Biochemist: The target is the chi subunit of DNA polymerase III from Atopomonas, or possibly one domain of it: MSARVDFYIQGSDQAQQRLILACQIAGKAYRTGQRVHLYCRDQAQLNTLDELLWSLRDEAFFAHDSQPPYHAPITLGHSDDAPKADVLINLAPNIPAFVGQFPRIMELLNQEPEVIQSGRDNYRHYRQQGYDLHSHNL

The starting design is an 82-residue minibinder: MSLEELAEAAKRTGSAADVIRFLAELERQYRLARKERKEALRRALAEAADPEEAERIKRRYKGIMKEIRKEFKSLYREAKAQ

Here is the predicted structure of the unmutated complex.
Amino acid sequence: MSARVDFYIQGSDQAQQRLILACQIAGKAYRTGQRVHLYCRDQAQLNTLDELLWSLRDEAFFAHDSQPPYHAPITLGHSDDAPKADVLINLAPNIPAFVGQFPRIMELLNQEPEVIQSGRDNYRHYRQQGYDLHSHNL
Amino acid sequence: MSLEELAEAAKRTGSAADVIRFLAELERQYRLARKERKEALRRALAEAADPEEAERIKRRYKGIMKEIRKEFKSLYREAKAQ
């Protein structure tokens, strides 16, 4: 069974807007009963997402785990540790080694040059591996 | 089961099932608190005398919601503590 990869290409070059989008997508998936893992490039990016998830939306409370043990439906990490989940949201420049355990992958891109470059590399990799690819210009 | 009982169970067992039950109740109670505060906001704005008062009312609401989220975050962290 081939996993589905969705590329979301944001028109902004502002890193903060990309992370806000990630939180919005995670919240939507959470409300539909899905489990989501956000794969971050580093601890600094993870810390920003953590604060955004606690404060961004007053409509719903998005309890999440930013380190193991992973019990919450939304989890954040930047290591090889990942829980079983329905969706992987990739905010790192690399594809994590554990990517194959996820039935759906979301690559969040924007107009930052290094994000565009890593996005092209990741797209090529997924295509070569036979993933079901979809692209969305936001 | 009460939020306190669910928190005690999650602390005692540390099991995924008990933590998930606690999280579901925590989210439900947050949703109710938000609904109550949103209604209070709507009523206060309807009585605002001018735009300056309306802005003060909105700022107070945002501050209250920030404190509620902080308290709920603290409750979750305590339930997961060793």
């Amino acid at each position: 069974m081939s996993a589905r990869v969705d590329f979301y290409i944001q028109g902004s070059d502002q890193a903060q807007q990309r992370l806000i989008l990630a939180c919005q997508i995670a919240g939507k998936a959470y409300r539909t009963g899905q489990r989501v893992h956000l794969y971050c490039r580093d601890q600094a990016q993870l810390n920003t997402l953590d604060e955004l998830l606690w404060s961004l939306r007053d409509e719903a409370f998005f309890a999440h785990d930013s380190q193991p043990p992973y019990h919450a439906p939304i989890t954040l990490g930047h290591s090889d540790d990942a829980p079983k989940a329905d969706v992987l949201i990739n905010l790192a420049p690399n594809i994590p080694a554990f990517v194959g355990q996820f039935p759906r992958i979301m690559e969040l891109l924007n107009q930052e040059p290094e994000v565009i470059q890593s996005g092209r590399d990741n797209y090529r990799h997924y295509r070569q591996q036979g993933y079901d690819l979809h692209s969305h210009n936001l | 089961m009460s939020l306190e009982e669910l928190a005690e169970a999650a602390k005692r067992t540390g099991s995924a099932a008990d933590v998930i039950r606690f999280l579901a109740e925590l989210e439900r109670q947050y949703r109710l608190a938000r609904k109550e505060r949103k209604e209070a906001l709507r009523r206060a704005l309807a009585e605002a005398a001018d735009p300056e008062e309306a802005e003060r009312i909105k700022r107070r609401y945002k501050g209250i919601m920030k404190e509620i989220r902080k308290e709920f975050k603290s409750l979750y962290r305590e339930a997961k503590a060793q």

What is the site like?

Structural biologist: It is mostly loop. The target's Arg57, Asp58 and Glu59 form a charged stretch, followed by Ala60, Phe61, Ala63, His64 and Asp65, then Pro69, His71, Ala72 and Pro73. Its helices contribute Tyr30, Trp54, Ser55 and Leu56. All the structures and binding effects we discuss are computed, not measured.

Biochemist: What does Arg69→Trp do, in the binder's third helix?

Structural biologist: The starting design has no reliable placement on the target, so Arg69 has no assignable partners. The variant is predicted to bind more weakly. Its placement is also uncertain, leaving no contacts to explain why.

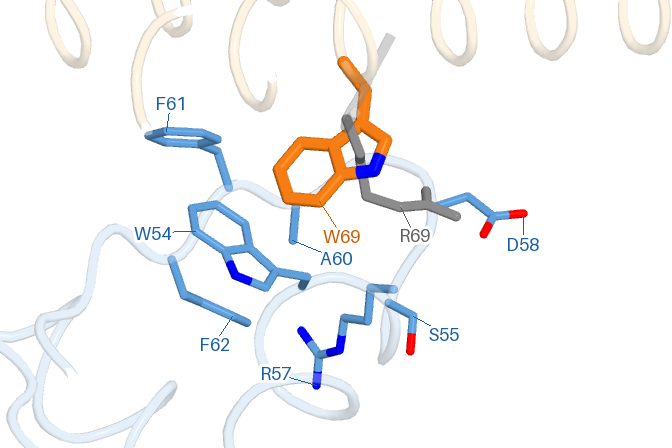
Arg69→Trp, with the old side chain gray, the new one orange, and target residues including Trp54, Asp58 and Phe61 blue. In every panel, a dashed line is a polar contact in that particular model; some don't hold up in repeat predictions, and the text doesn't count them.

Biochemist: And Leu26→Ile + Glu27→Gln + Tyr76→Arg?

Structural biologist: The first two sit in helix 2 and the other in helix 3, all without dependable contacts. Predicted affinity falls. The model still cannot settle the binder, and no single mutation can be blamed.

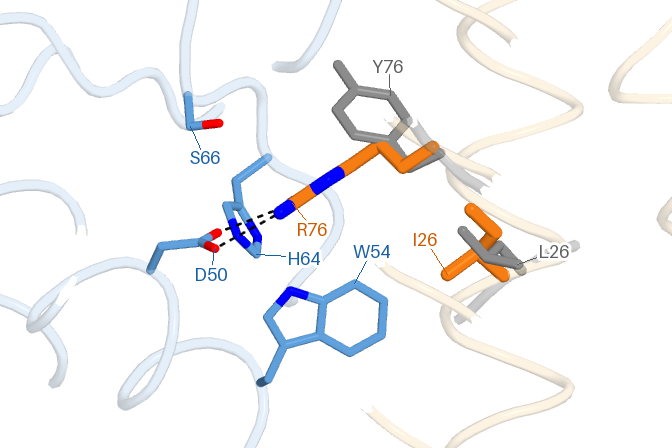
Tyr76→Arg and Leu26→Ile, with the old binder laid onto the new pose, near target Asp50, Trp54, His64 and Ser66.

Biochemist: What about Ser15→Gly + Lys80→Ile?

Structural biologist: Ser15 is in a binder loop and Lys80 in helix 3, neither with a known partner. This variant is less likely to bind, by the model. Its docking stays unresolved, so the starting design remains our template, the best design so far.

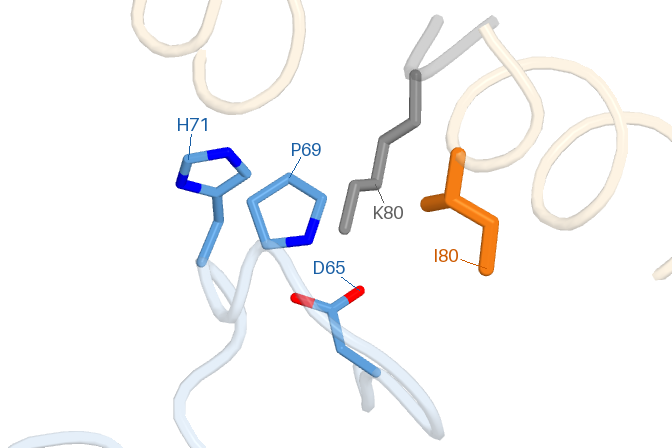
Lys80→Ile with target Asp65, Pro69 and His71.

Biochemist: How does the binder's Tyr30→Phe fare?

Structural biologist: This helix 2 tyrosine has no trustworthy contacts either. Removing its hydroxyl brings a large predicted gain, and the variant becomes the template. The binder now takes a definite position, with Phe30 against target Glu59, Ala60 and Phe61. A plain aromatic ring plausibly settles more easily into that partly nonpolar patch, at least with these neighbors.

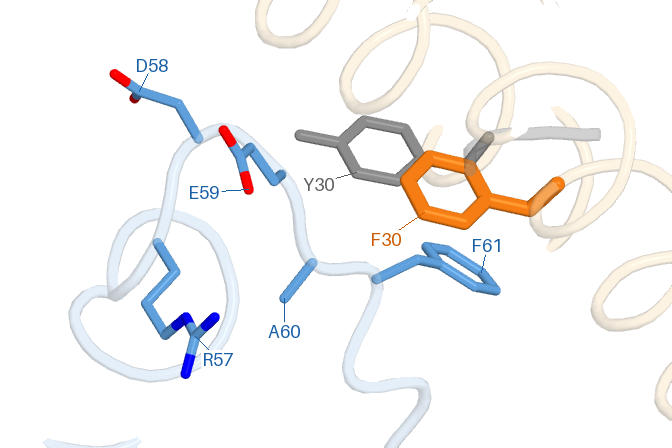
Binder Tyr30→Phe beside target Glu59, Ala60 and Phe61.

Biochemist: What if we shorten a side chain with Glu27→Asp?

Structural biologist: Binder Glu27 hydrogen-bonds to the target's Tyr30 and rests against both it and target Phe61. Computed binding is about the same, so the template keeps glutamate. Aspartate leaves Phe61 but holds Tyr30, which may be what counts. Binder Lys66 also meets target Asp58.

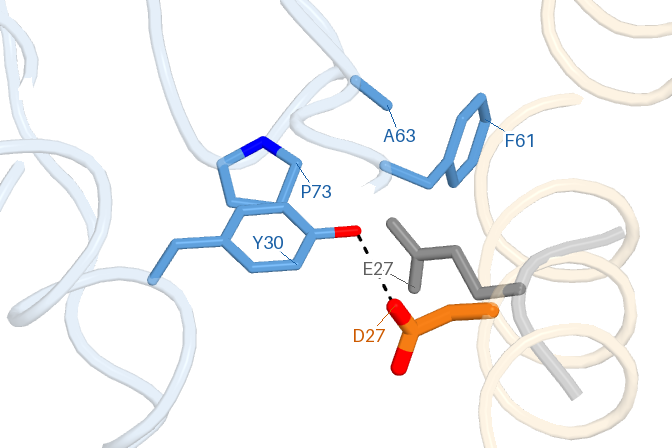
Glu27→Asp with target Tyr30, Phe61, Ala63 and Pro73.

Biochemist: And Leu26→Pro + Lys38→Phe, both in helix 2?

Structural biologist: Leu26 lies against target Phe61, while Lys38 grazes target Glu59. Predicted affinity falls sharply, and the binder loses its defined placement. Proline probably disrupts the helix carrying Phe30, though its effect is not isolated.

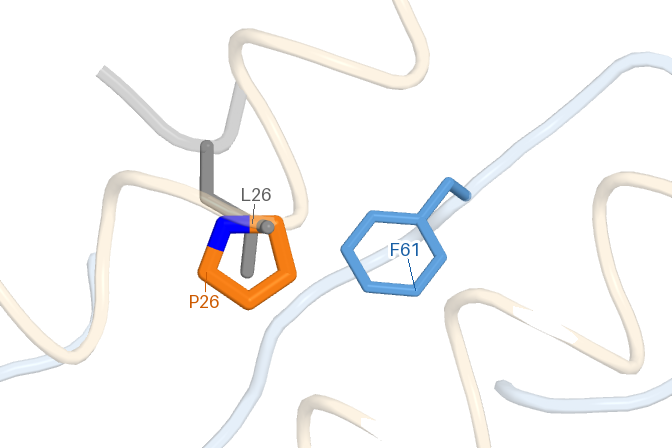
Leu26→Pro beside target Phe61.

Biochemist: What happens with Leu23→Ile + Lys62→Arg?

Structural biologist: Leu23, in helix 2, touches target Ala72, and Lys62, in helix 3, forms a salt bridge with target Glu59. The variant is predicted to bind more tightly, and both mutations carry forward. Ile23 adds target His71, while Arg62 only brushes target Asp58. Binder Tyr61 now hydrogen-bonds to Glu59, and binder Arg69 and Tyr76 reach target Ser55 and Trp54, respectively. The benefit may come from the whole interface resettling.

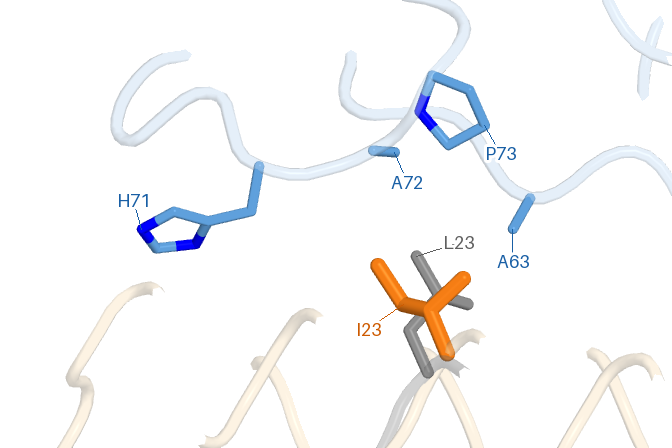
Leu23→Ile among target Ala63, His71, Ala72 and Pro73.

Biochemist: What about Tyr61→Phe in the binder?

Structural biologist: That helix 3 tyrosine both leans on and hydrogen-bonds to target Glu59. Computed binding goes down. Phenylalanine keeps the packing but cannot make the bond, suggesting that the hydroxyl helps here. Binder Arg69 also shifts its packing from target Ser55 to Asp58.

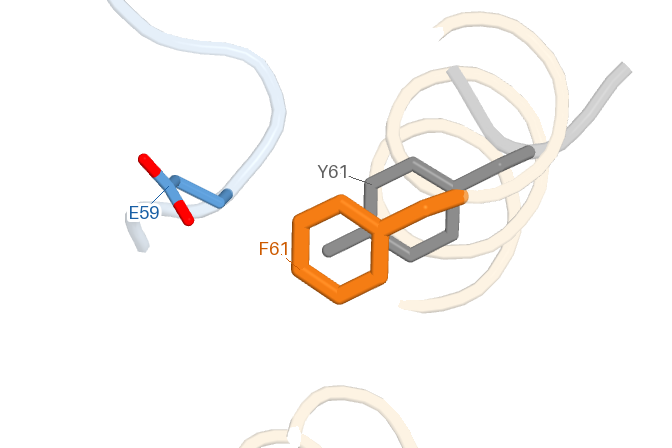
Binder Tyr61→Phe beside target Glu59.

Biochemist: And Phe30→Val + Gln82→His?

Structural biologist: Phe30 covers target Glu59, Ala60 and Phe61, whereas Gln82, at the binder's end, has no lasting partner. The result is a large predicted loss, with no reliable docking left. Valine is probably too small to replace the ring, although the terminal mutation cannot be ruled out.

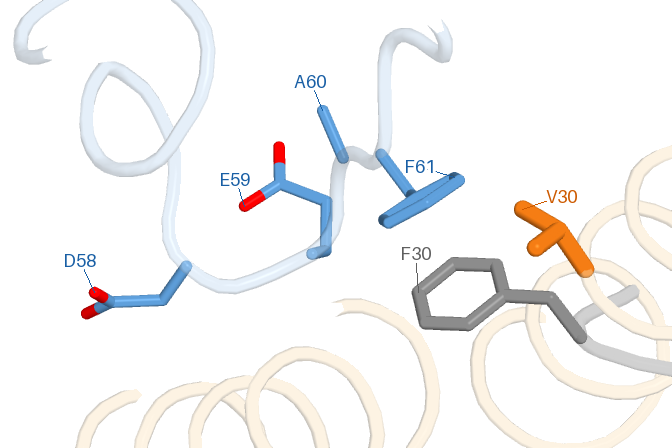
Phe30→Val with target Asp58, Glu59, Ala60 and Phe61.

Biochemist: How about Lys38→Met + Arg69→His + Tyr76→Trp?

Structural biologist: Lys38 skims target Glu59. Arg69 hydrogen-bonds to the target backbone at Trp54 and Arg57, touches Ser55 and Ala60, and pairs with Asp58. Tyr76 rests on target Trp54 and hydrogen-bonds to Asp65. The variant is far less likely to bind, by the model.

Met38 makes no stable contact. His69 bonds to the backbone of target Trp54 and Ala60 but lacks the salt bridge. Trp76 spreads across target Trp54, Ala63, His64 and Ala72, trading the Asp65 bond for one to the His64 backbone. Binder Lys80 loses its bonds to target Pro69 and His71. New packing apparently cannot replace that polar network, though each mutation's share is unknown.

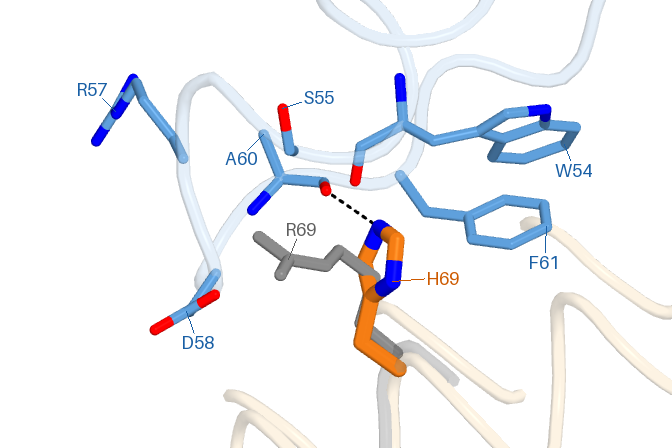
Arg69→His amid target Trp54, Ser55, Arg57, Asp58, Ala60 and Phe61.

Biochemist: What does Tyr61→Arg do?

Structural biologist: The template's Tyr61 offers its ring and hydroxyl to target Glu59. With arginine, predicted affinity falls. A salt bridge to Glu59 does form, and binder Ala16 and Ile23 gain contacts. Taken with the phenylalanine variant, this suggests the position benefits from ring packing and a hydrogen bond together.

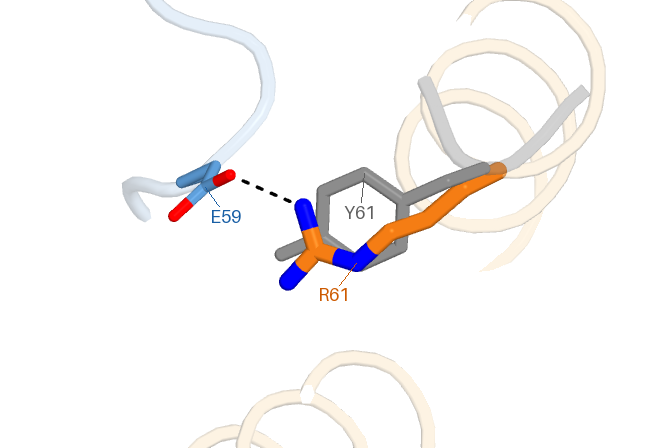
Binder Tyr61→Arg beside target Glu59.

Biochemist: And Phe30→Tyr + Arg34→Ala?

Structural biologist: Phe30 sits on its usual patch, and Arg34, a helical turn away, touches target Glu59 and bonds to its backbone. Predicted binding hardly changes, and the template stays. The new tyrosine keeps the patch and bonds to the backbone of target Asp58. Ala34 scarcely reaches the target, binder Tyr61 loses Glu59, and binder Gly14 and Ala16 pick up target His71. So a hydroxyl at position 30 can be tolerated, perhaps because alanine leaves room.

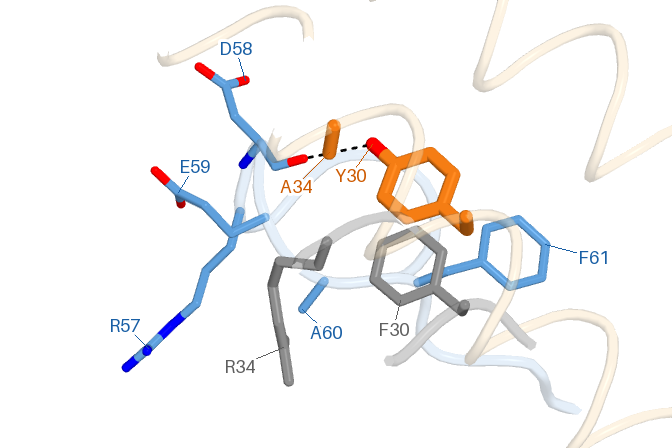
Phe30→Tyr + Arg34→Ala along the target loop from Arg57 to Phe61.

Biochemist: What comes of Glu27→Arg + Arg77→Met?

Structural biologist: Glu27 bonds to target Tyr30, and Arg77, in helix 3, forms a salt bridge with target Asp50. Computed binding goes up, making this the template. Arg27 bonds to both the side chain and backbone of Tyr30 and reaches target Pro73, while Met77 just grazes target Trp54. The Asp50 bridge seems dispensable, but neither mutation can take sole credit.

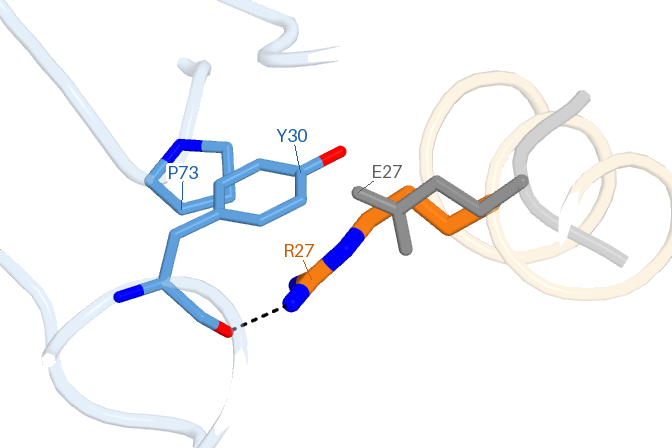
Glu27→Arg with target Tyr30 and Pro73.

Biochemist: And Lys66→Arg + Lys70→Asn + Met77→Lys, all in helix 3?

Structural biologist: Lys66 lightly touches target Asp58, Met77 does likewise with target Trp54, and Lys70 has no regular partner. This is a predicted gain, and all three are kept. Arg66 presses against Asp58 in a salt bridge, while the other positions' contacts change little. Arginine's broad charged group suits a carboxylate, making it the likeliest, though unproven, contributor.

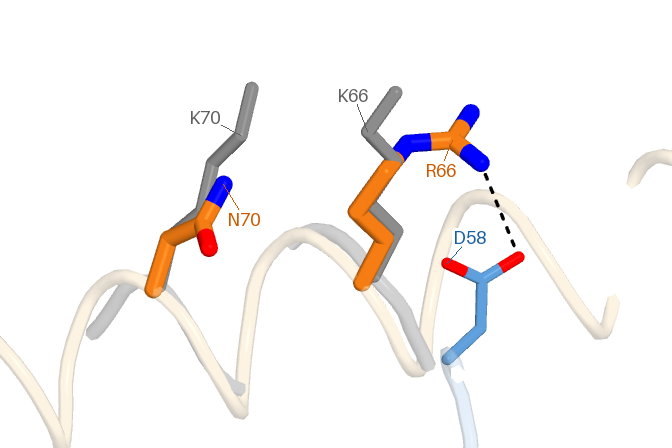
Lys66→Arg and Lys70→Asn with target Asp58.

Biochemist: What about Arg27→Asp?

Structural biologist: Arg27 holds target Tyr30 by side chain and backbone. The variant is more likely to bind, by the model, and becomes the template. Asp27 keeps the packing and side-chain bond, binder Ala16 meets target His71, and Ile23 shifts from His71 to target Ala63. Aspartate made no difference against glutamate earlier, so its advantage may depend on the surrounding mutations. The local contacts do not explain it.

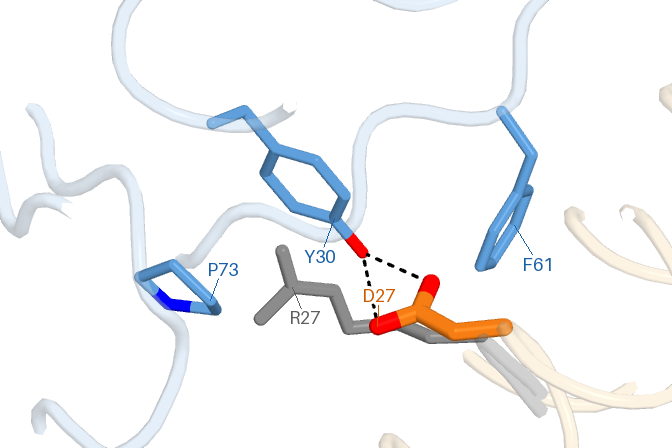
Arg27→Asp with target Tyr30, Phe61 and Pro73.

Biochemist: How does Gly14→Ala turn out?

Structural biologist: This binder loop glycine has only a glancing contact with target His71. The variant is predicted to bind more weakly. Ala14 has no consistent partner, and Ile23 slips from target Ala63 back to His71. The loop may need a backbone shape that glycine adopts more readily.

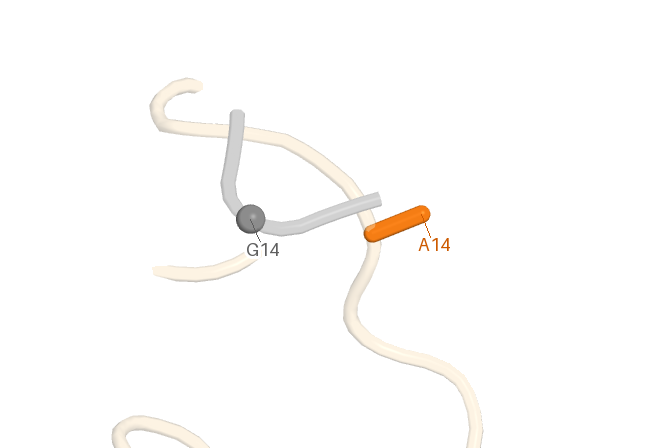
Gly14→Ala, with the old binder laid onto the new pose and no target residue close enough to draw.

Biochemist: And Arg34→Lys + Ala48→Asn?

Structural biologist: Arg34 bonds to the backbone of target Glu59, while Ala48 lies in a binder loop off the interface. Computed binding drops steeply. Lys34 hardly reaches Glu59, Asn48 stays off the target, and Phe30 loses target Glu59 and Ala60. Binder Arg37 and Met65 engage Glu59 instead, but that seemingly fails to offset the disturbed ring.

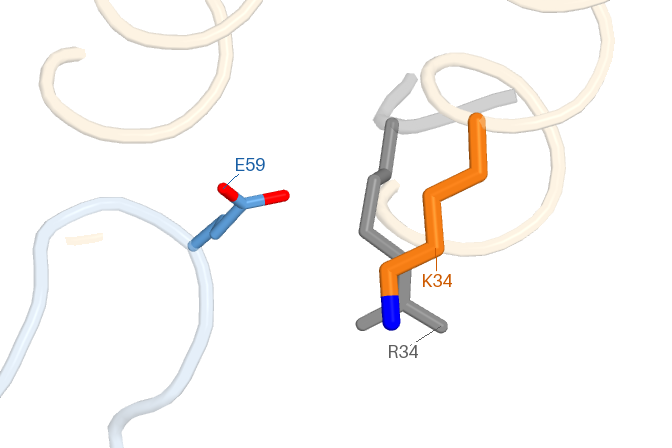
Arg34→Lys beside target Glu59.

Biochemist: What if the pairing is Arg34→Lys + Phe72→Leu?

Structural biologist: Arg34 starts with the same backbone bond, and Phe72, in helix 3, lies against target Phe61. Predicted affinity holds roughly level, so the template stands. Here Lys34 keeps the bond, despite the nearby positive charge of target Arg57, and Leu72 still meets Phe61. Lysine is therefore not always harmful, and the previous loss may involve Asn48 or that particular combination.

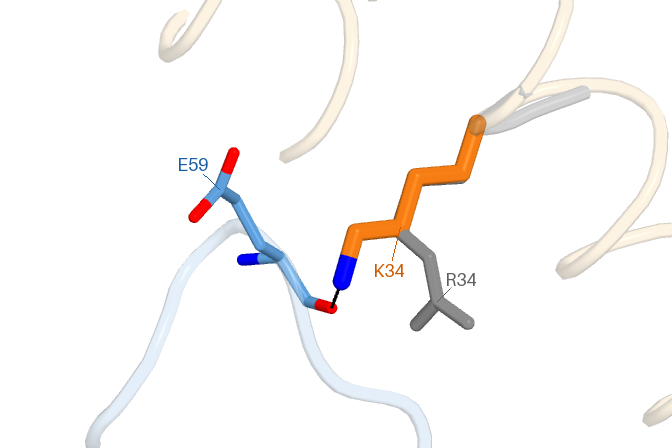
Arg34→Lys with target Glu59.

Biochemist: And Glu55→Lys + Phe72→Leu?

Structural biologist: Binder Glu55, in helix 3, has no persistent target contact, and Phe72 touches target Phe61. Computed binding is essentially unchanged, and neither mutation is kept. Lys55 stays off the target and Leu72 again meets Phe61, suggesting that a sizeable nonpolar side chain suffices there.

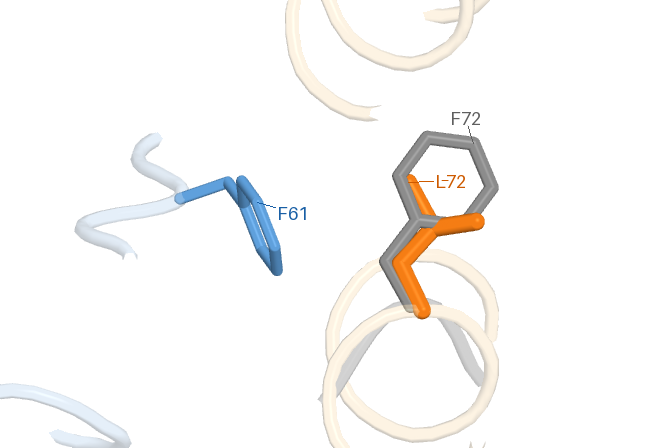
Phe72→Leu beside target Phe61.

Biochemist: Which design comes out best overall?

Structural biologist: The template that emerges from Arg27→Asp. Relative to the start, it carries Leu23→Ile + Glu27→Asp + Tyr30→Phe + Lys62→Arg + Lys66→Arg + Lys70→Asn + Arg77→Lys. It has a confidently modelled interface and is predicted to bind far more tightly.

Its sequence is: MSLEELAEAAKRTGSAADVIRFIAELDRQFRLARKERKEALRRALAEAADPEEAERIKRRYRGIMREIRNEFKSLYKEAKAQ

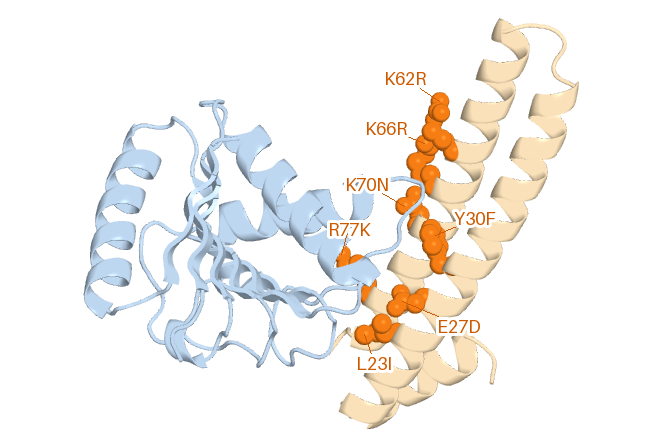
The whole final complex, with the target pale blue, the binder pale orange, and side chains that differ from the start as orange spheres.

Biochemist: So what does this target want from a binder?

Structural biologist: The predictions favor nonpolar cover for target Phe61: an aromatic ring at binder position 30, supported by Leu26 and by phenylalanine or leucine at 72. Along helix 2, Ala16, Val19 and Ile23 meet the target's His71 to Pro73 loop, and position 27 supplies a hydrogen bond to target Tyr30, with aspartate preferred in the final setting.

They also favor polar partners for the target's acidic residues. Binder Arg66 and Arg69 pair with Asp58, and Arg69 also grips the target backbone. Binder Tyr61 and Arg34 engage Glu59, though Arg34 is sometimes replaceable. Binder Tyr76 and Lys80 hold Asp65, while Lys73, Tyr76 and Lys77 cover target Trp54.

The predictions argue against replacing the binder's Tyr61 or Gly14. With less certainty, because these came alongside other mutations, they also discourage a small side chain at 30, proline in helix 2, and giving up Arg69 and Tyr76 for extra aromatic packing.